# Shaping a nanobody against a YCII-related protein

The target is a YCII-related domain-containing protein from Alphaproteobacteria. Its site spans helices, a strand and loops, mixing charged and hydrophobic side chains.

Target sequence: MLWAVYCVDRADTAEARAEHLTVHREYLDQFKSRIFFSGPLQNDDASVALGSLFILNVPARGGAEDFISNEPFYKAGIFEKIAIYRMRKGRYNPDLVDIV

Starting nanobody: QVQLQESGGGLVQPGGSLRLSCAASGGTFSDYPMSWVRQAPGEGREWVSSISYNGNSAFYADSVKGRFTIARDNVKNTLYLLMDSLKSDDTAVYYCAKGVPNWRESGFDHWGQGTQVTVSS

This is the structural model for those sequences.
Amino acid sequence: MLWAVYCVDRADTAEARAEHLTVHREYLDQFKSRIFFSGPLQNDDASVALGSLFILNVPARGGAEDFISNEPFYKAGIFEKIAIYRMRKGRYNPDLVDIV
Amino acid sequence: QVQLQESGGGLVQPGGSLRLSCAASGGTFSDYPMSWVRQAPGEGREWVSSISYNGNSAFYADSVKGRFTIARDNVKNTLYLLMDSLKSDDTAVYYCAKGVPNWRESGFDHWGQGTQVTVSS
Repeated sequence: MLWAVYCVDRADTAEARAEHLTVHREYLDQFKSRIFFSGPLQNDDASVALGSLFILNVPARGGAEDFISNEPFYKAGIFEKIAIYRMRKGRYNPDLVDIV
Repeated sequence: QVQLQESGGGLVQPGGSLRLSCAASGGTFSDYPMSWVRQAPGEGREWVSSISYNGNSAFYADSVKGRFTIARDNVKNTLYLLMDSLKSDDTAVYYCAKGVPNWRESGFDHWGQGTQVTVSS
């Protein structure tokens, strides 16, 4: 079942995100079969990361909590807020996004 | 299960300095971020600073930027807060905490007993 993990960055995290980006990507690659969708949340002109969103396919909230507790940006102290919600798969239209 | 014990608090004059320590035992200290949180008399808890699991990234509340420095020693399992240019507004009980402090999230917050810092002329 799907779980949304919504993360909000502290102020001024660009350097910390850059420092931990490689290990973050390696961690996500280990979870490739369980990540339905994920990406950084950005300001309106895409110049600054404001957070991260992970949509996970795991059997329970505990799986989502374990995922984020070992996630390198979390471990780096980048997030000031983390919220976890159960999510139903609703509409899914991956071809609707124009490449910018 | 991690246990945390703060030390190094005391009475200091405005403009003075203190170094707080937090000894961690149990668990694997290098696996999680650490934070300092403070509580002034009659107020809620205020986040002060956080440091990454490996010590390479540090974050500060605006009220302490440029005056406080967070550090960790993952060999000695110890967290530090070096406080310079202390002000009366810095008077509080200082707590170290495992992870990112979330007062509503069960199981993420482990706190020490606190250490008193008093800044008075």

Numbering runs sequentially along each chain and follows no antibody scheme. All structures and outcomes here are computed, and none is confirmed by experiment. Each round mutates the working design, the best nanobody so far, and is compared with it.

## CDR1 and CDR3 beside the helices

Round 1. What does Y32D do in CDR1, where the tyrosine only grazes target K75?

Result: It ranks better and becomes the working design. The aspartate also just grazes K75, while binder P33 gains contact with target G77, so the benefit may be indirect.

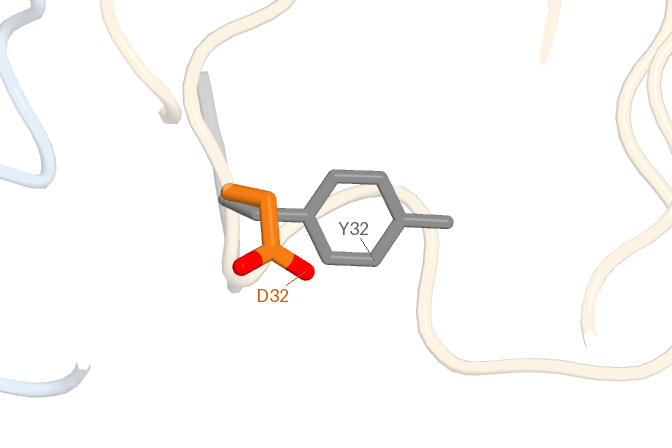
Y32D, with the old side chain gray and the new one orange; target residues, blue in close-ups, are too distant to appear here. Throughout, dashed lines are the polar contacts of just the one model drawn; some don't hold up in repeat predictions, and the text doesn't count them.

Round 2. N102 in CDR3 has no lasting target contact. What follows from N102F?

Result: The variant ranks lower. The phenylalanine rests on target I82, but binder W103 loses its packing against target E65, suggesting that the added ring disturbs its neighbor.

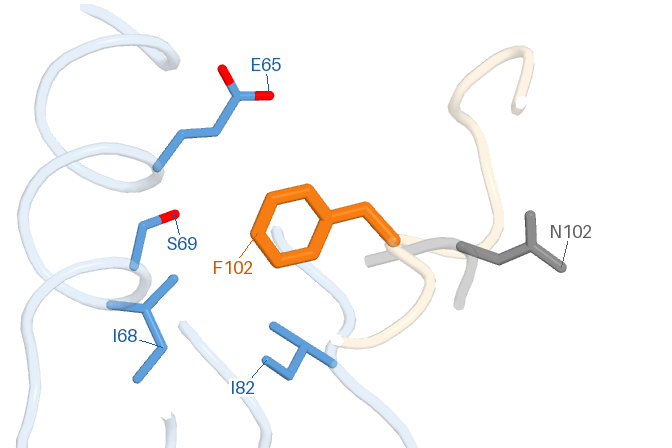
N102F near target E65, I68, S69 and I82, with the old binder laid onto the new pose.

Round 3. How does R104H fare, replacing a CDR3 arginine that forms a salt bridge with target E65?

Result: It is predicted to impair binding. Histidine makes no steady contact, probably because it is shorter and mostly uncharged.

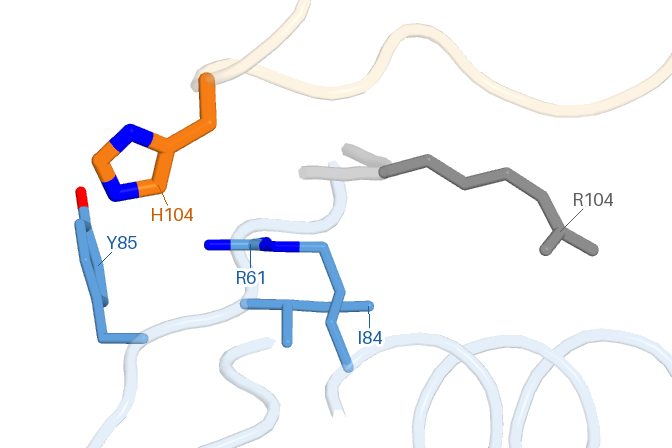
R104H with target R61, I84 and Y85, the old binder overlaid on the new pose.

## The loops around target Y74 and K75

Round 4. Binder D31 brushes target K75, S50 in CDR2 hydrogen-bonds to target R10, and V100 in CDR3 meets target Y74 through packing and a backbone hydrogen bond. What about D31Y, S50D and V100F?

Result: Together they come out behind in the prediction. Y31 gains a backbone hydrogen bond to K75, D50 forms a salt bridge with R10, and F100 adds target G77. However, binder P33 loses G77 and framework W47 loses R10, which may offset those gains.

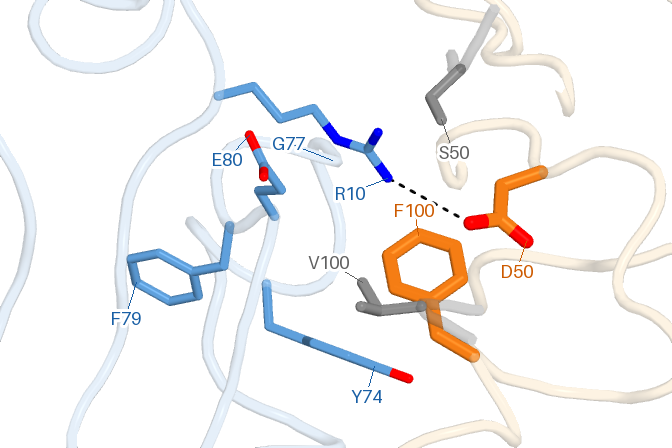
V100F and S50D among target R10, Y74, G77, F79 and E80.

Round 5. What comes of N54Y, G99E and R104S, where N54 in CDR2 skims target H20, G99 in CDR3 skims target Y74, and R104 pairs with target E65?

Result: The design ranks far worse, and the model cannot place it reliably. Losing the salt bridge or crowding the glycine's position could be responsible.

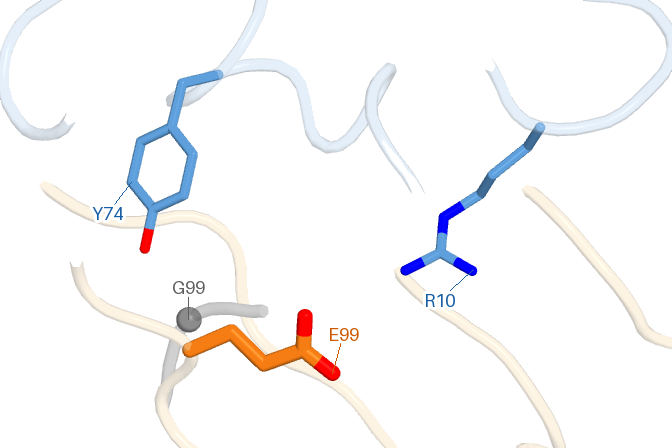
G99E near target R10 and Y74, with the variant laid onto the earlier pose.

Round 6. Binder W103 lies against target E65, I68, Y74, I82 and I84, and V100 also holds Y74. D32 grazes target K75, while D109 in CDR3 has no steady partner. How do D32Y, V100P, W103L and D109P fare?

Result: They rank far lower. L103 keeps only Y74 and I82, and P100 touches more of the target but loses the backbone hydrogen bond. Y32 and P109 make little or no contact. Leucine may be too small for this patch, though its effect is not isolated.

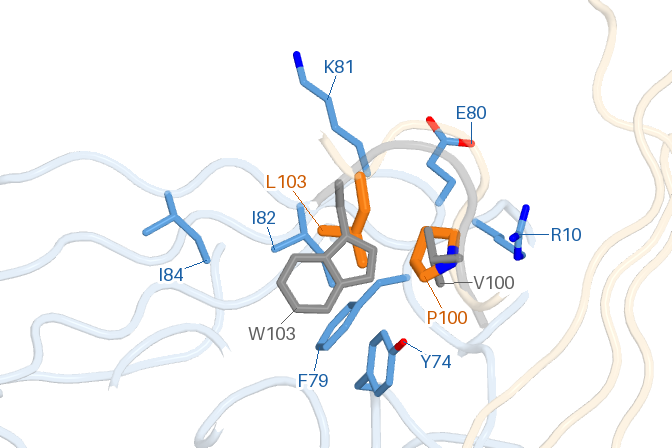
W103L and V100P beside target Y74, F79, E80, I82 and I84.

Round 7. What happens with P33L, N54L and R104Y, when P33 in CDR1 sits against target Y74, K75 and G77, N54 brushes target H20, and R104 pairs with target E65?

Result: By the model, binding is far less likely, and no dependable pose emerges. Plausible causes are the loss of proline's compact ring and of arginine's charge.

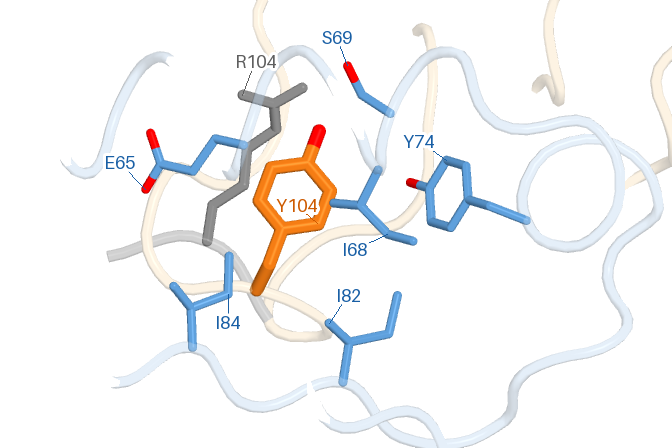
R104Y with target E65, I68, S69 and Y74.

Round 8. Binder Y53 packs and pairs backbones with target K75, N56 hydrogen-bonds to target E19, V100 holds target Y74, and E105 forms a salt bridge with target R61. What do Y53D, N56D, V100S and E105D do across CDR2 and CDR3?

Result: The set ranks worse. D53 adds a salt bridge to K75 and S100 bonds to the backbone of target F79, but D56 loses E19, D105 disengages, and binder W103 leaves target I84. The new polar links apparently do not repay those losses.

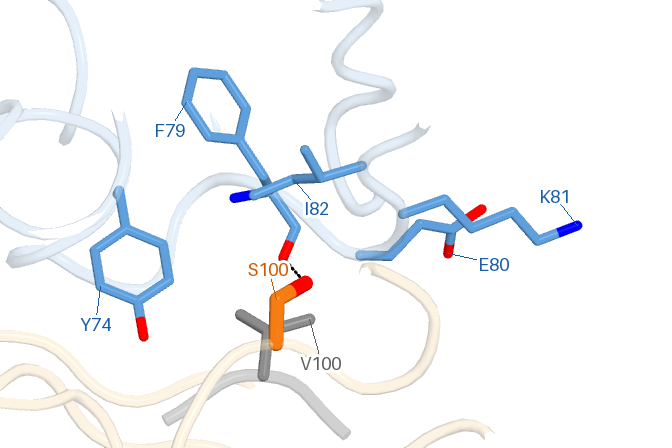
V100S near target Y74, F79, E80, K81 and I82.

## CDR2 and its surroundings

Round 9. Binder S52 rests on target A76, V100 on target Y74, and F59 across target R10, T13, A16, G77 and I78. How do S52Q, F59Y and V100H compare?

Result: They fall far behind in the prediction, with no trustworthy placement. Glutamine may overfill the serine's space, but either of the other mutations could contribute.

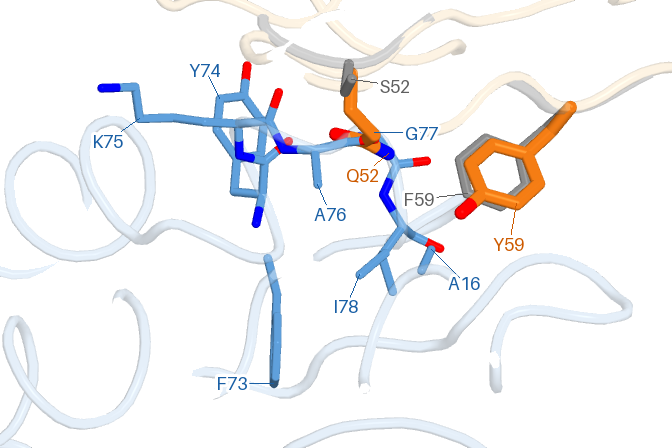
F59Y and S52Q near target A16, A76, G77 and I78, with the variant overlaid on the earlier pose.

Round 10. What does S50Y do alone, at the serine that hydrogen-bonds to target R10?

Result: It ranks lower. The tyrosine only skims target G77 and F79, the hydrogen bond disappears, and binder W47 and P33 lose the same contacts as in round 4. A small residue seems to fit here more easily.

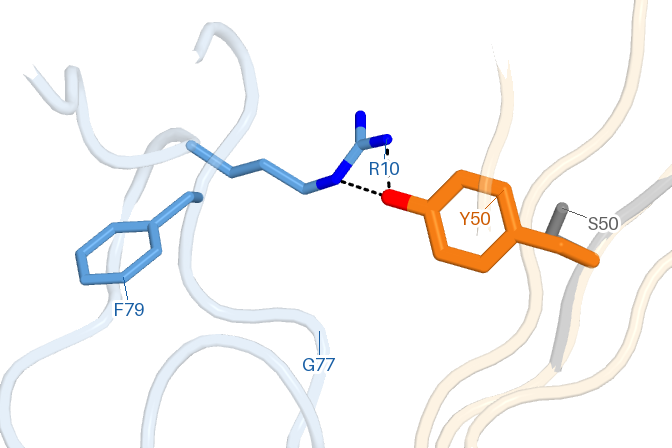
S50Y with target R10, G77 and F79, the old binder laid onto the new pose.

Round 11. Binder P33 and Y53 both touch target K75, while S50 and F59 both touch target R10. What follows from P33E, S50E, Y53T and F59H?

Result: The combination is predicted to impair binding severely, and its pose is uncertain. Replacing so much packing surface with polar groups is a possible cause.

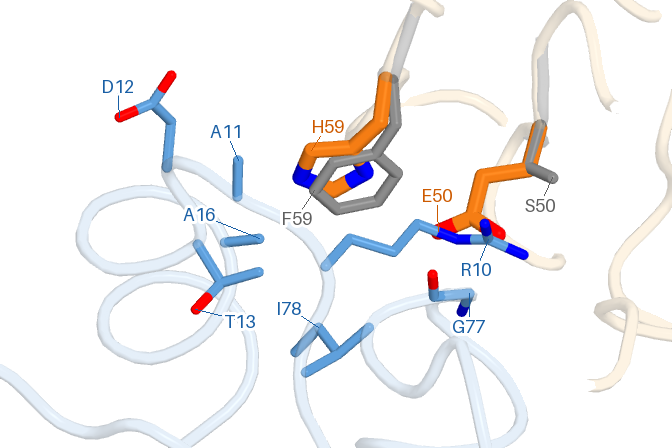
F59H and S50E near target R10, T13, A16, G77 and I78, with the variant set on the earlier pose.

Round 12. How does S52D fare, where the serine sits against target A76?

Result: This single mutation ranks far worse and leaves no reliable pose. The spot probably lacks the room or the water that a charged carboxylate needs.

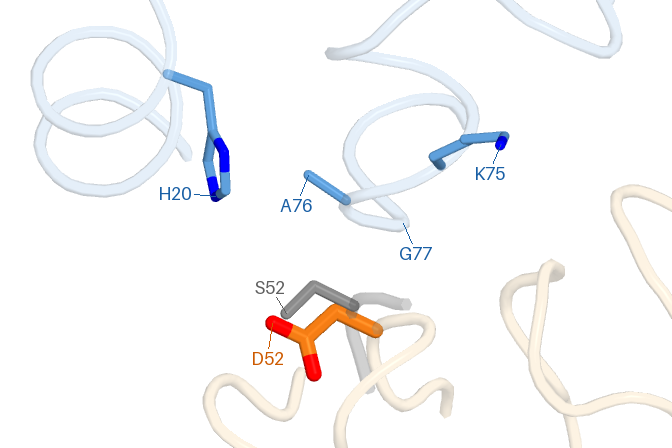
S52D beside target H20, K75, A76 and G77.

Round 13. Binder N54 makes only glancing contact with target H20. What does N54H do?

Result: The design is less likely to bind, by the model. Histidine packs against H20 and hydrogen-bonds to it, while binder P33 loses target G77. These contacts do not clearly explain the drop.

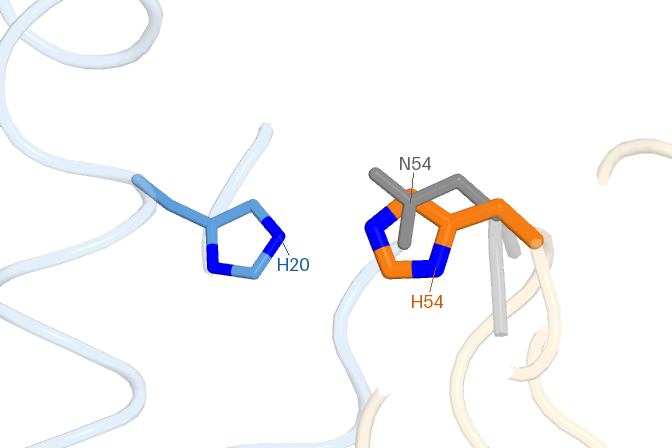
N54H next to target H20.

## CDR3 and CDR2 across the site

Round 14. Binder Y53 lies on target K75, S57 hydrogen-bonds to target H20, and W103 covers the patch around target I68 and I82. What about Y53W, S57N and W103F?

Result: The trio ranks higher and enters the working design. Both aromatic replacements keep their partners, N57 bonds to target E19 as well as H20, and binder V100 gains target K81. The added contacts may help, though no mutation can be credited alone.

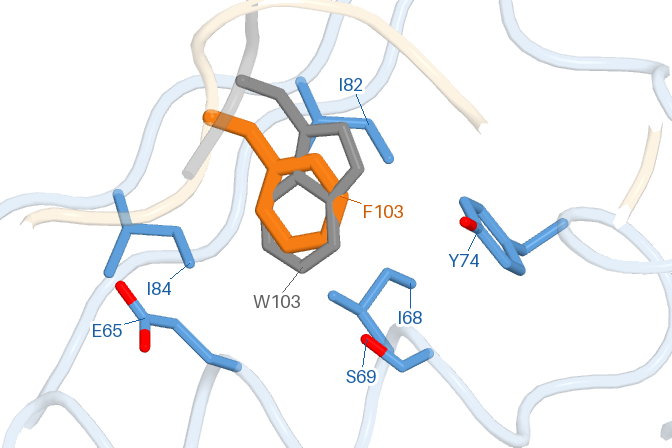
W103F against target E65, I68, Y74, I82 and I84.

Round 15. S35 in CDR1 grazes target R10, binder N57 bonds to target E19 and H20, F103 covers the hydrophobic patch, and R104 now meets target E65 and S69. How do S35A, N57D, F103M and R104S fare?

Result: They rank worse. The pose shifts, A35, M103 and S104 have no steady contacts, and D57 sits near the like charge of E19. A loosened CDR3 and charge repulsion are both plausible costs.

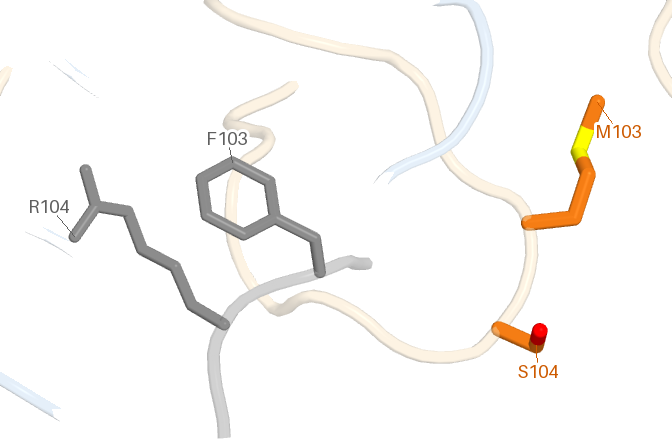
F103M and R104S, with the old binder laid onto the new pose and no target residue near enough to draw.

Round 16. What comes of S50R, V100P and R104K, where S50 bonds to target R10, V100 touches target Y74, K81 and I82, and R104 engages target E65 and S69?

Result: The variant comes out far behind in the prediction and cannot be placed with confidence. R50 may repel R10, and proline may distort CDR3.

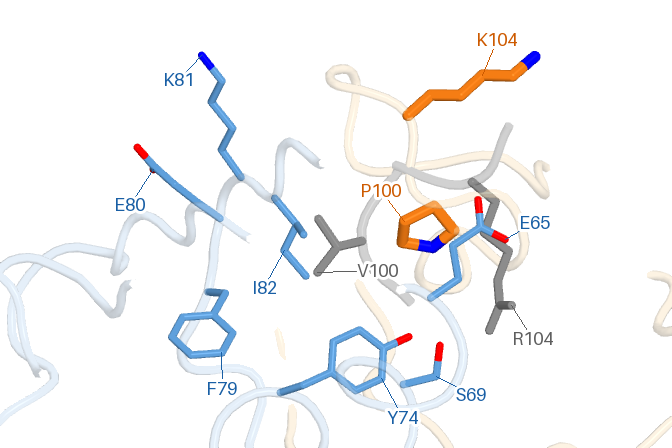
V100P and R104K near target E65, S69, Y74, K81 and I82, with the variant laid onto the earlier pose.

Round 17. Binder W53 rests on target K75, V100 and F103 share target Y74 and I82, and E105 forms a salt bridge with target R61. What do W53Y, V100F, F103W and E105R do?

Result: They rank far better and are carried forward. The restored Y53 adds target H20 and A76, and the restored W103 adds target S69 and a hydrogen bond to Y74. F100 lies on target Y74 and G77, with a backbone hydrogen bond to Y74. R105 packs against R61 despite their like charges, and binder W47 and S50 lose target R10. Fuller packing around Y74 may contribute, but V100F was also in the lower-ranked round 4, so it does not ensure a gain.

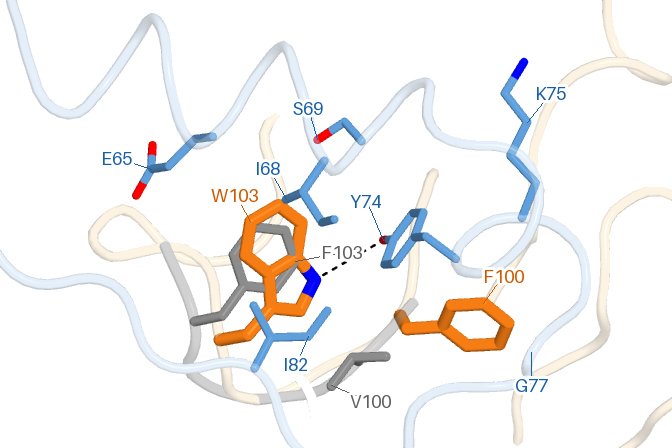
F103W and V100F among target E65, I68, S69, Y74, G77 and I82.

Round 18. Binder R105 lies against target R61 and makes a backbone hydrogen bond to target E65. What happens on reverting it with R105E?

Result: The reversion ranks worse, so arginine stays. Glutamate keeps both contacts and regains the salt bridge, so the contacts do not explain the outcome. Arginine may better suit the nearby acidic target residues E65 and D66.

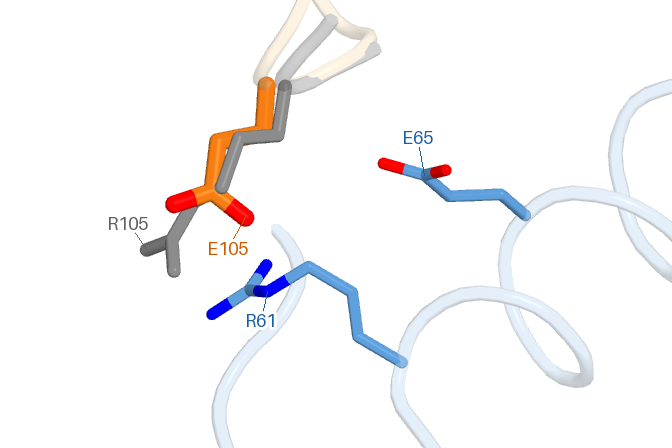
R105E with target R61 and E65.

## The whole interface

The best design comes from round 17 and differs from the start by Y32D, S57N, V100F and E105R. It ranks far better than the starting nanobody, and its interface is predicted with confidence.

Final sequence: QVQLQESGGGLVQPGGSLRLSCAASGGTFSDDPMSWVRQAPGEGREWVSSISYNGNNAFYADSVKGRFTIARDNVKNTLYLLMDSLKSDDTAVYYCAKGFPNWRRSGFDHWGQGTQVTVSS

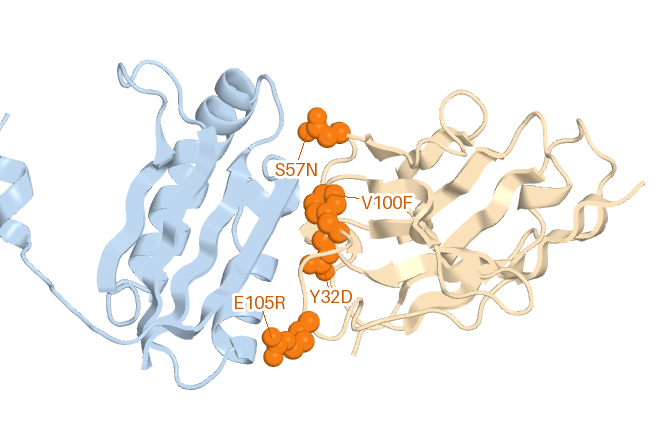
The final complex, with the target pale blue, the binder pale orange and side chains that differ from the start as orange spheres.

The predictions favor an aromatic residue at binder position 103, covering target I68, Y74, I82 and I84. Tryptophan and phenylalanine both appear in improved designs, whereas leucine and methionine appear only in lower-ranked combinations. Single mutations support arginine at 104, facing target E65, D66 and S69, and arginine over glutamate at 105.

Around target Y74 to G77, the favored design packs with the rings of binder P33, Y53 and F100, backed by hydrogen bonds involving the backbone, including one from N57 to target A76. Binder F59 extends this surface to target R10, and small, neutral serines suit positions 50 and 52.

The predictions disfavor aspartate at 52 strongly, as well as tyrosine at 50, histidine at 54 and phenylalanine at 102. They also caution against choosing a mutation for one new contact or salt bridge, since several designs gain one and still rank lower.